# Fitting a minibinder to UDP-glucose 4-epimerase

How does a small protein hold on to a surface that mixes oily patches with charged side chains? Nonpolar groups gain from being covered, while charged groups pay for losing water unless they find a new partner. This site on bacterial UDP-glucose 4-epimerase poses both problems, with aromatic rings, small residues and charges spread over neighbouring helices and loops.

The target sequence is: MRIALTGGAGFIGSHVAEAYLRAGHEVLIVDNLSTGQRANVPEGAELVRMDVTDPGLVELFTERRIEVVNHHAAQVSVSVSVADPLRDARDNVLGSLNVYEAARRSGVRRIILASSGGTVYGEVTDGPATEESPVQPFSPYGAAKVAAEQYLLAYSRLYGIEAVVLRYTNVYGPRQNPVAEAGVVAIFASCLLRGQQPTVYGDGEQTRDYVYVEDVAEANVLALQPHARGIYNCCTGRETSVNALLRMLQELLGSVQPPRFAPLRPGEIRRSVCSYARIARELGWFPRTPLPEGLQRTVKAFRSLQCCS

The starting binder, 73 residues long, is: GRERYTEPFPMEADDGSLYIFEVTYEGDKVYELKVYKIIPPKPGERKARELTEEEIERAPEEIRRKAEEFRNQ

Predicted structure:
Amino acid sequence: MRIALTGGAGFIGSHVAEAYLRAGHEVLIVDNLSTGQRANVPEGAELVRMDVTDPGLVELFTERRIEVVNHHAAQVSVSVSVADPLRDARDNVLGSLNVYEAARRSGVRRIILASSGGTVYGEVTDGPATEESPVQPFSPYGAAKVAAEQYLLAYSRLYGIEAVVLRYTNVYGPRQNPVAEAGVVAIFASCLLRGQQPTVYGDGEQTRDYVYVEDVAEANVLALQPHARGIYNCCTGRETSVNALLRMLQELLGSVQPPRFAPLRPGEIRRSVCSYARIARELGWFPRTPLPEGLQRTVKAFRSLQCCS
Amino acid sequence: GRERYTEPFPMEADDGSLYIFEVTYEGDKVYELKVYKIIPPKPGERKARELTEEEIERAPEEIRRKAEEFRNQ
Repeated sequence: MRIALTGGAGFIGSHVAEAYLRAGHEVLIVDNLSTGQRANVPEGAELVRMDVTDPGLVELFTERRIEVVNHHAAQVSVSVSVADPLRDARDNVLGSLNVYEAARRSGVRRIILASSGGTVYGEVTDGPATEESPVQPFSPYGAAKVAAEQYLLAYSRLYGIEAVVLRYTNVYGPRQNPVAEAGVVAIFASCLLRGQQPTVYGDGEQTRDYVYVEDVAEANVLALQPHARGIYNCCTGRETSVNALLRMLQELLGSVQPPRFAPLRPGEIRRSVCSYARIARELGWFPRTPLPEGLQRTVKAFRSLQCCS
Repeated sequence: GRERYTEPFPMEADDGSLYIFEVTYEGDKVYELKVYKIIPPKPGERKARELTEEEIERAPEEIRRKAEEFRNQ
């Protein structure tokens, strides 16, 4: 299939691009390179440097006869969304809407949206969040993701565009940016490789659901199937504390420096975990990469970059 | 409470075939078990097909054993 992948020069997007190429698809990456990097663009994918808010997106999709849009381009920082919610909404709400409108006008059949199970569900108080769980975003970033989901579902109902929403939990792996995305795996790995003391906020017993980026990329390939429709959590269903995560990374890196503890940041949730039961049942997807193995691969990649920088 | 919740358990058999046990709990007990075989006809195409009881009985030994383990829980 001819696939336009927005954000394909970014962390998750570049792994999705590689997975699409391996599956025999034609990949057009649309990226403004604000946080994405040319070095992440796989051989065999075409890169068009363009912002997803650009009105020329319709002409691009029409000229390249795009059949599927995979939308990963986003402002990805929760803290940036708190500091500048209007910019977040412009990039994440209006940007997404411009992508959907361009897809509609050019005759795109399917749209796959990267959403966030880590932010749309809010605090998890009982079992893992399911796709039927209420959405209760605590940030402008989470609210913008919910809006992007609802606009896509409305376009599907109005125009018959096939819609798939993938709600990722905490994605980690090679190419994760410790500065721009503020992902804790990337932050700890980078910090430990530099011989710096890591910081743990609060007591470190807050938990998250860490899903390996290559497993996420596989979910995007399976989301191309005609029966893939609606919202799917893409996650592991397993909780890992920040303290346990740090210990695992310290063991891999031979670090003995104890962490510094700092006060818990305002609004930080205690527990975040999702169920992947729906995507398993409907698409045969499950997380294949255990956290220890995924962390080892991530550390190996970060070491290679440090050695070459 | 006695709310029901569903949890998937993937398992690879020794012959490389892939299965998903979909377990629905009520309290501490298994209320319902569904077993799916993943059928990958080609790269990037995958379905989870629910097995009948007869098909479960013909599955690899380790899959049959796991199904019985869940049923007895």

All structures and outcomes here are computed, and none is measured in a laboratory.

In the starting model, the binder presents a set of strands to the target. Binder Pro8 rests on target Tyr276 and Ala277, and binder Ile20 on Ala280. Binder Pro10, Leu18 and Ile38 gather around target Phe286, while binder Glu22 and Tyr36 meet target Arg281. From a loop, binder Arg46 reaches target Glu218. All substitutions are in the binder, and each variant is compared with the running best, initially the starting design.

## 1. Position 45

Q: What's the verdict on p.Glu45Ile?

A: Neutral, with predicted binding about the same. Binder Glu45 sits in a loop and only grazes target Leu222 and Gln225, and isoleucine just brushes Gln225. Neither side chain engages the target much, which may be why exchanging a charge for a hydrocarbon matters so little. The starting design remains the running best.

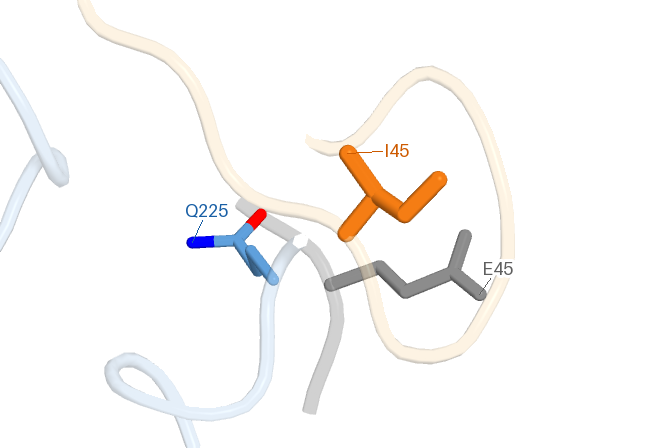
The p.Glu45Ile substitution beside target Gln225, with the old side chain in gray, the new one in orange and the target in blue, as in the other close-ups. The close-ups each come from a single predicted structure, whose polar contacts are dashed; the discussion ignores those that don't recur across predictions.

## 2. Position 18

Q: Does binding rise after p.Leu18Ile?

A: No, it is predicted to fall. Binder Leu18, on the second strand, lies against target Phe286, whereas the isoleucine variant cannot be placed reliably on the target. The two residues are isomers, but isoleucine branches closer to the backbone, so shape may matter here as well as oiliness. Leu18 stays.

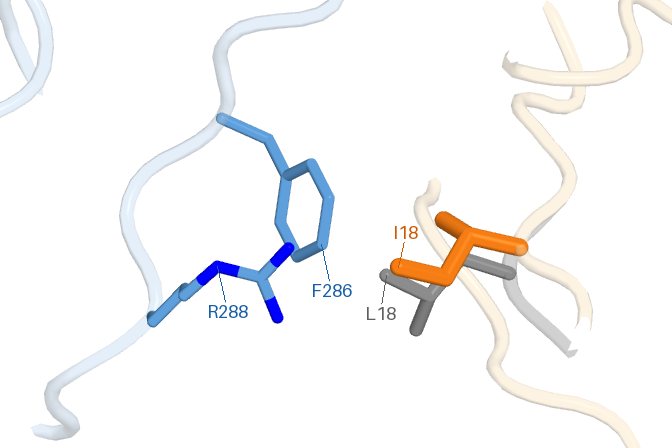
The p.Leu18Ile substitution with target Phe286 and Arg288.

## 3. Position 36

Q: Does p.Tyr36Phe weaken binding?

A: No, predicted binding looks unaffected. Binder Tyr36, on the third strand, leans on target Arg281, and phenylalanine does the same. An aromatic ring is a natural neighbour for arginine's long chain and flat charged tip, and the tyrosine hydroxyl appears dispensable. With nothing gained, the running best keeps Tyr36.

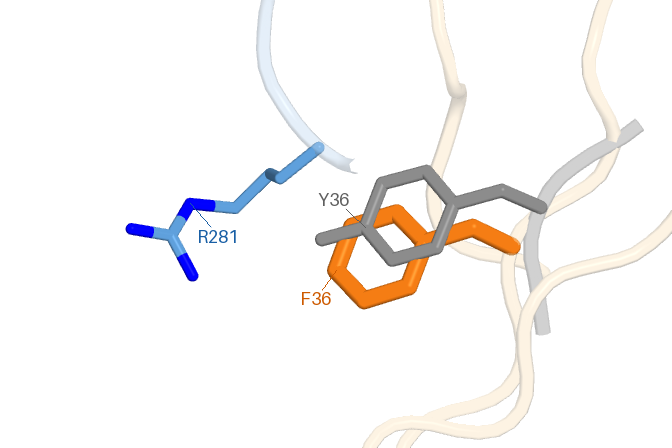
The p.Tyr36Phe substitution next to target Arg281.

## 4. Positions 10, 36 and 44

Q: Does combining p.Pro10Met, p.Tyr36Met and p.Gly44Phe improve binding, or is it a liability?

A: It's a major predicted liability. In the running best, binder Pro10 touches target Phe286, Tyr36 lies along Arg281, and loop residue Gly44 skims Val221, Leu222 and Gln225. The variant has no dependable bound position. Flexible methionines replace two rings and a bulky ring replaces glycine, and any of these could spoil the fit. None is carried forward.

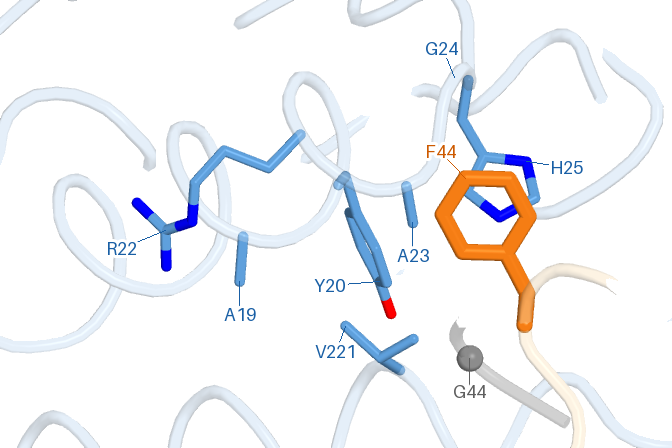
The p.Gly44Phe substitution, with the variant laid onto the earlier design's pose, near target residues including Tyr20, Arg22, His25 and Val221.

## 5. Positions 45, 48 and 66

Q: Which binds more strongly, the running best or a variant with p.Glu45Ile, p.Ala48Val and p.Lys66Arg?

A: The variant, by a large predicted margin. On the fourth strand, binder Ala48 hardly reaches target Ala280, Arg281 and Gly284, but valine's extra methyl groups settle against Arg281. Binder Ile45 remains at the fringe, and position 66, in a helix, has no lasting target contact as either residue. Binder Leu18 loses its contact with target Phe286 in this model.

Valine is the likeliest contributor, since Ile45 alone is neutral, but this variant does not isolate it. All three substitutions enter the running best.

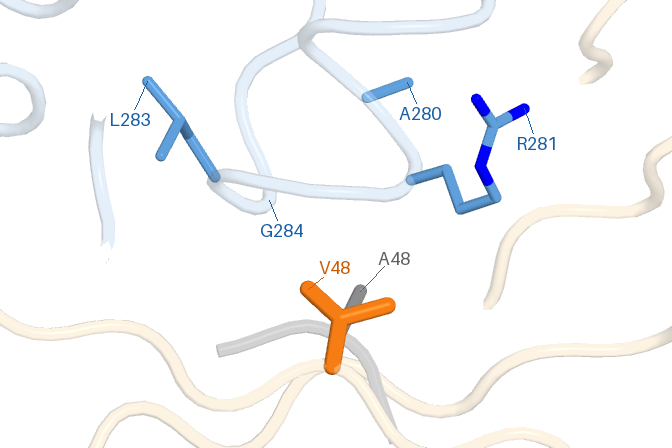
The p.Ala48Val substitution among target Ala280, Arg281, Leu283 and Gly284.

## 6. Positions 8, 45 and 48

Q: What's the verdict on p.Pro8Asn, p.Ile45Ser and p.Val48Asp together?

A: Unfavourable, with much weaker predicted binding. Before the change, binder Pro8 covers target Tyr276 and Ala277, Val48 meets Arg281, and Ile45 is peripheral. Afterwards, no trustworthy arrangement emerges. Aspartate might seem a good partner for arginine, but it is short, costly to strip of water and poorly suited to strands. Lost nonpolar contact is a plausible cause, though the blame cannot be divided. The running best stands.

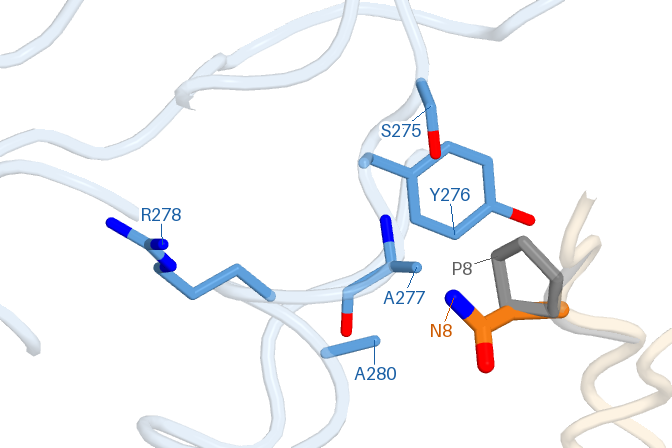
The p.Pro8Asn substitution, with the variant laid onto the earlier design's pose, near target Ser275, Tyr276, Ala277, Arg278 and Ala280.

## 7. Positions 2, 20 and 22

Q: Does binding rise after p.Arg2Pro, p.Ile20Leu and p.Glu22Leu?

A: Yes, it is predicted to rise. On the second strand, binder Leu20 takes over isoleucine's contact with target Ala280. Binder Glu22 gives up a salt bridge to target Arg281, and Leu22 lies against that arginine instead. Position 2 makes no consistent contact before or after.

An exposed salt bridge competes with water, so covering arginine's hydrocarbon stem may be worth as much or more. The gain belongs to the three substitutions jointly, and all are kept.

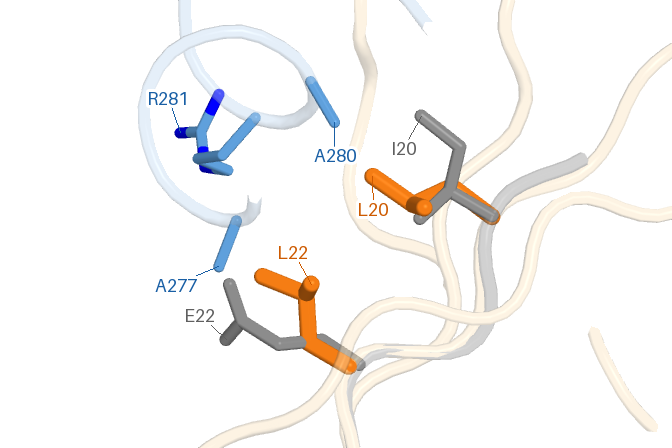
The p.Glu22Leu and p.Ile20Leu substitutions facing target Ala277, Ala280 and Arg281.

## 8. Positions 20, 44 and 48

Q: Does the combination of p.Leu20Phe, p.Gly44Asp and p.Val48Glu weaken binding?

A: Yes, severely, according to the prediction. The running best has binder Leu20 on target Ala280, Val48 on Arg281, and Gly44 just within reach of Val221, Leu222 and Gln225. The variant's placement is too uncertain to assign contacts. Phenylalanine may crowd Ala280, and the new acids may be hard to accommodate beside nonpolar groups. The set is discarded.

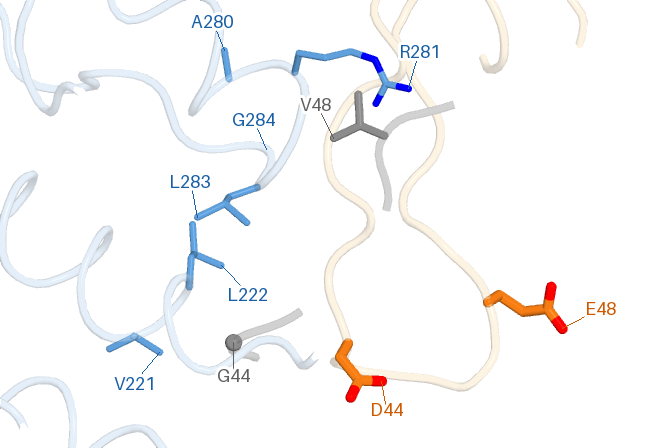
The p.Val48Glu and p.Gly44Asp substitutions, with the variant laid onto the earlier design's pose, near target Val221, Leu222, Arg281 and Gly284.

## 9. Position 40

Q: Does p.Pro40Thr improve binding, or is it a liability?

A: It improves predicted binding. Neither proline nor threonine at this binder loop position stays in touch with the target, so the contacts do not explain the result. Releasing proline's backbone constraint might help the loop settle, but that is conjecture. Thr40 joins the running best.

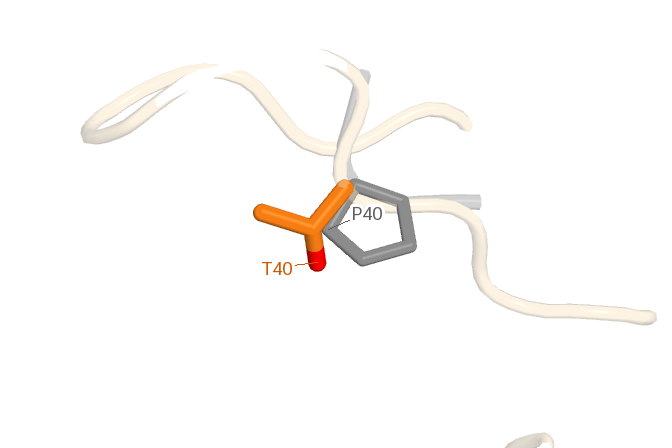
The p.Pro40Thr substitution, with no target residue close enough to be drawn.

## 10. Position 48

Q: Ranked against the running best, does p.Val48Ala bind the target more strongly?

A: No, the running best is predicted to bind more strongly. Binder Ala48 still touches target Arg281, but offers less surface than valine. Elsewhere, binder Leu22 gains contact with target Ala277 while binder Ile38 loses Phe286, suggesting a small shift across the sheet.

This reversal isolates position 48 and supports a contribution from valine in variant 5. Its size and its liking for strands could both help. Val48 is retained.

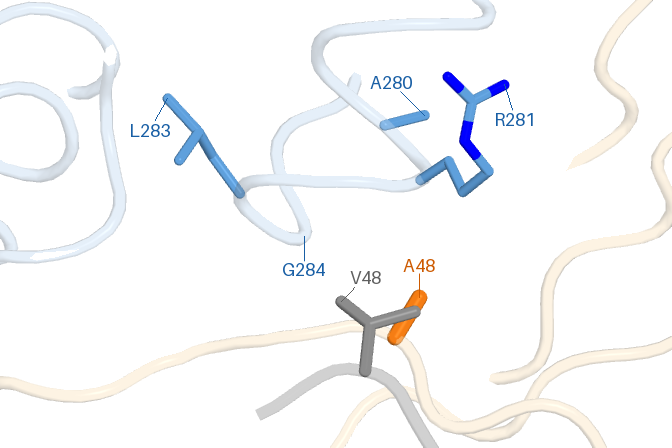
The p.Val48Ala substitution beside target Ala280, Arg281, Leu283 and Gly284.

## 11. Positions 18, 36 and 48

Q: What's the verdict on p.Leu18Phe, p.Tyr36Trp and p.Val48Pro together?

A: Strongly unfavourable for predicted binding. Binder Phe18 meets target Phe286, as Leu18 does in the running best, and Trp36 keeps the contact with Arg281. Binder Pro48 touches Arg281 and adds Leu283 and Gly284.

The contacts alone do not account for the decline. Proline lacks the backbone NH used in strand pairing, and the larger rings may fit awkwardly, so touching more residues need not mean fitting better. The running best is unchanged.

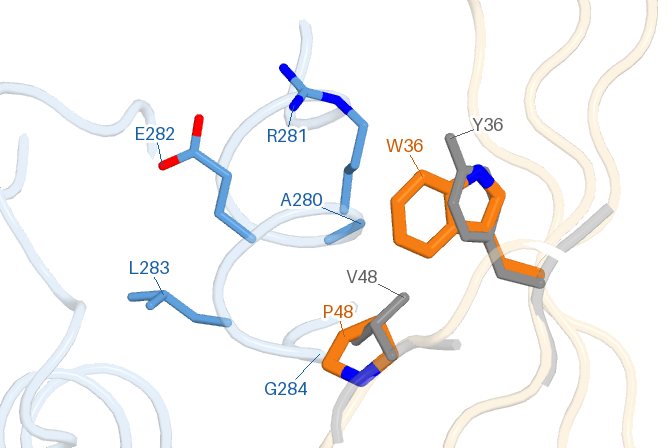
The p.Val48Pro and p.Tyr36Trp substitutions along the target stretch from Ala280 to Gly284.

## 12. Positions 10, 22 and 45

Q: Does binding rise after p.Pro10Tyr, p.Leu22Ile and p.Ile45Val?

A: No, the prediction is that it falls. Binder Pro10, on the first strand, spans target Tyr276 and Phe286. Tyrosine keeps Phe286 and adds contact with Pro287, including a hydrogen bond to its backbone, but lets go of Tyr276. Binder Ile22 touches target Ala277 in place of Arg281, and Val45 remains marginal. The new hydrogen bond apparently cannot offset the other changes, and none of the three is adopted.

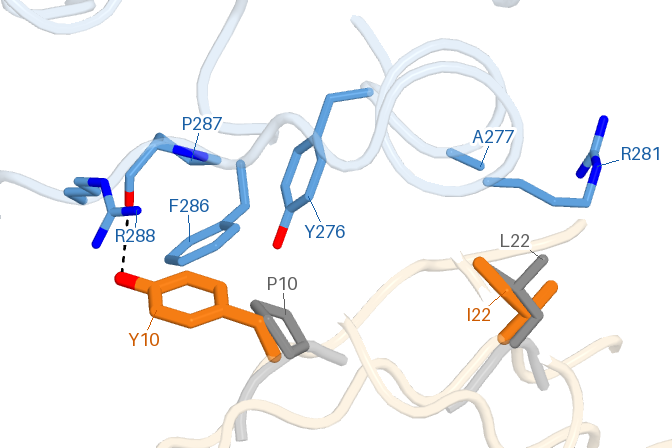
The p.Pro10Tyr and p.Leu22Ile substitutions with target Tyr276, Ala277, Arg281, Phe286 and Pro287.

## 13. Positions 8, 18 and 46

Q: Does combining p.Pro8Gly, p.Leu18Val and p.Arg46Gln weaken binding?

A: Yes, predicted binding drops sharply. Binder Arg46 forms a salt bridge with target Glu218, lies against Leu222 and Gly284, and hydrogen-bonds to the Gly284 backbone. Its own backbone bonds to Gln225. Glutamine removes a like-charge approach to target Arg288, but loses the salt bridge and the hydrogen bond to Gly284.

Binder Gly8 trades proline's packing on target Tyr276 and Ala277 for a backbone hydrogen bond to Tyr276, while Val18 still reaches Phe286. Binder Leu22 leaves Arg281, and binder Glu3 and Tyr5 pick up contacts with the target stretch from Asp126 to Pro128. Several losses could contribute, and the variant is set aside.

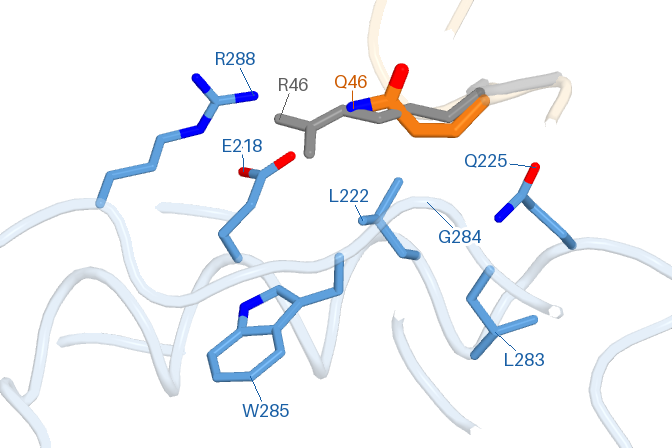
The p.Arg46Gln substitution among target Glu218, Leu222, Gln225, Gly284 and Arg288.

## 14. Positions 6, 38 and 46

Q: Does the set p.Thr6Phe, p.Ile38Met and p.Arg46Val improve binding, or is it a liability?

A: It's a large liability in the prediction. Binder Phe6 rests on target Ala277, which threonine only grazes, and Met38 adds Gly284 to isoleucine's contact with Phe286. Binder Val46 keeps the backbone bond to Gln225 and still touches Gly284, but loses the Glu218 salt bridge, the Leu222 contact and the hydrogen bond to Gly284.

Both variants lacking Arg46 fare much worse, suggesting that its reach and charge matter, although neither changes it alone. The running best holds.

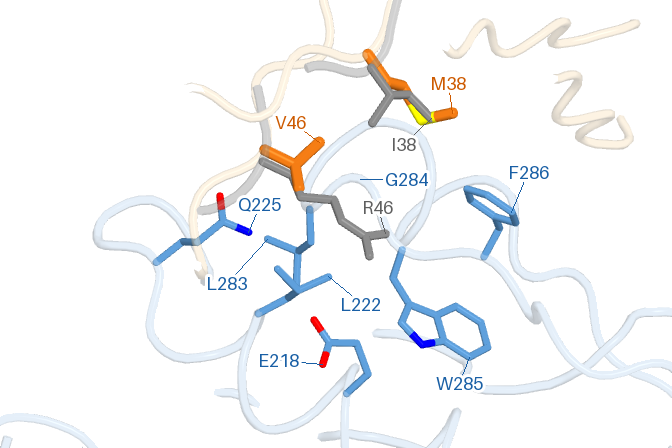
The p.Arg46Val and p.Ile38Met substitutions near target Glu218, Leu222, Gln225, Gly284 and Phe286.

## 15. Positions 18, 20 and 36

Q: Which binds more strongly, the running best or a variant with p.Leu18Trp, p.Leu20Arg and p.Tyr36Glu?

A: The running best, by a wide predicted margin. Its Leu18, Leu20 and Tyr36 cover target Phe286, Ala280 and Arg281, respectively, while the variant finds no convincing position. Tryptophan may be too large, arginine brings charge to a nonpolar spot, and glutamate removes a ring from beside Arg281. Their effects cannot be separated, and none is kept.

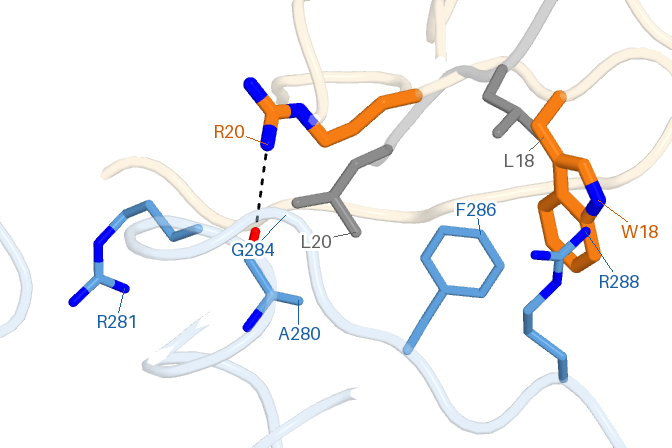
The p.Leu20Arg and p.Leu18Trp substitutions with target Ala280, Arg281, Gly284, Phe286 and Arg288.

## What this target wants

The overall best is variant 9, which has a confidently modelled interface and is predicted to bind far better than the start. It carries p.Arg2Pro, p.Ile20Leu, p.Glu22Leu, p.Pro40Thr, p.Glu45Ile, p.Ala48Val and p.Lys66Arg.

Its sequence is: GPERYTEPFPMEADDGSLYLFLVTYEGDKVYELKVYKIITPKPGIRKVRELTEEEIERAPEEIRRRAEEFRNQ

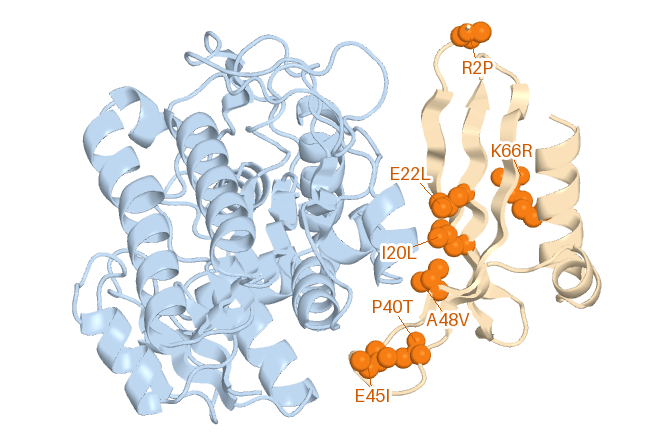
The whole final complex, with the target in pale blue, the binder in pale orange and side chains that differ from the start as orange spheres.

The predictions favour a largely nonpolar binder face with closely matched shapes. Compact Pro8 and Pro10 cover target Tyr276, with Pro8 also on Ala277. Binder Pro10, Leu18 and Ile38 surround target Phe286, and Leu20 covers Ala280. Target Arg281 is best served here by packing from binder Leu22, Val48 and a ring at position 36, either tyrosine or phenylalanine. The favoured charged contact is binder Arg46 with target Glu218. Away from the interface, threonine is preferred to proline at binder position 40, for reasons that remain unclear.

Single substitutions argue against isoleucine at binder position 18 and alanine at 48. With less certainty, because they come from combined changes, the predictions also discourage acids at 36 or 48, proline at 48, bulky side chains at 18 or 20, and replacing Pro8, Pro10, Gly44 or Arg46.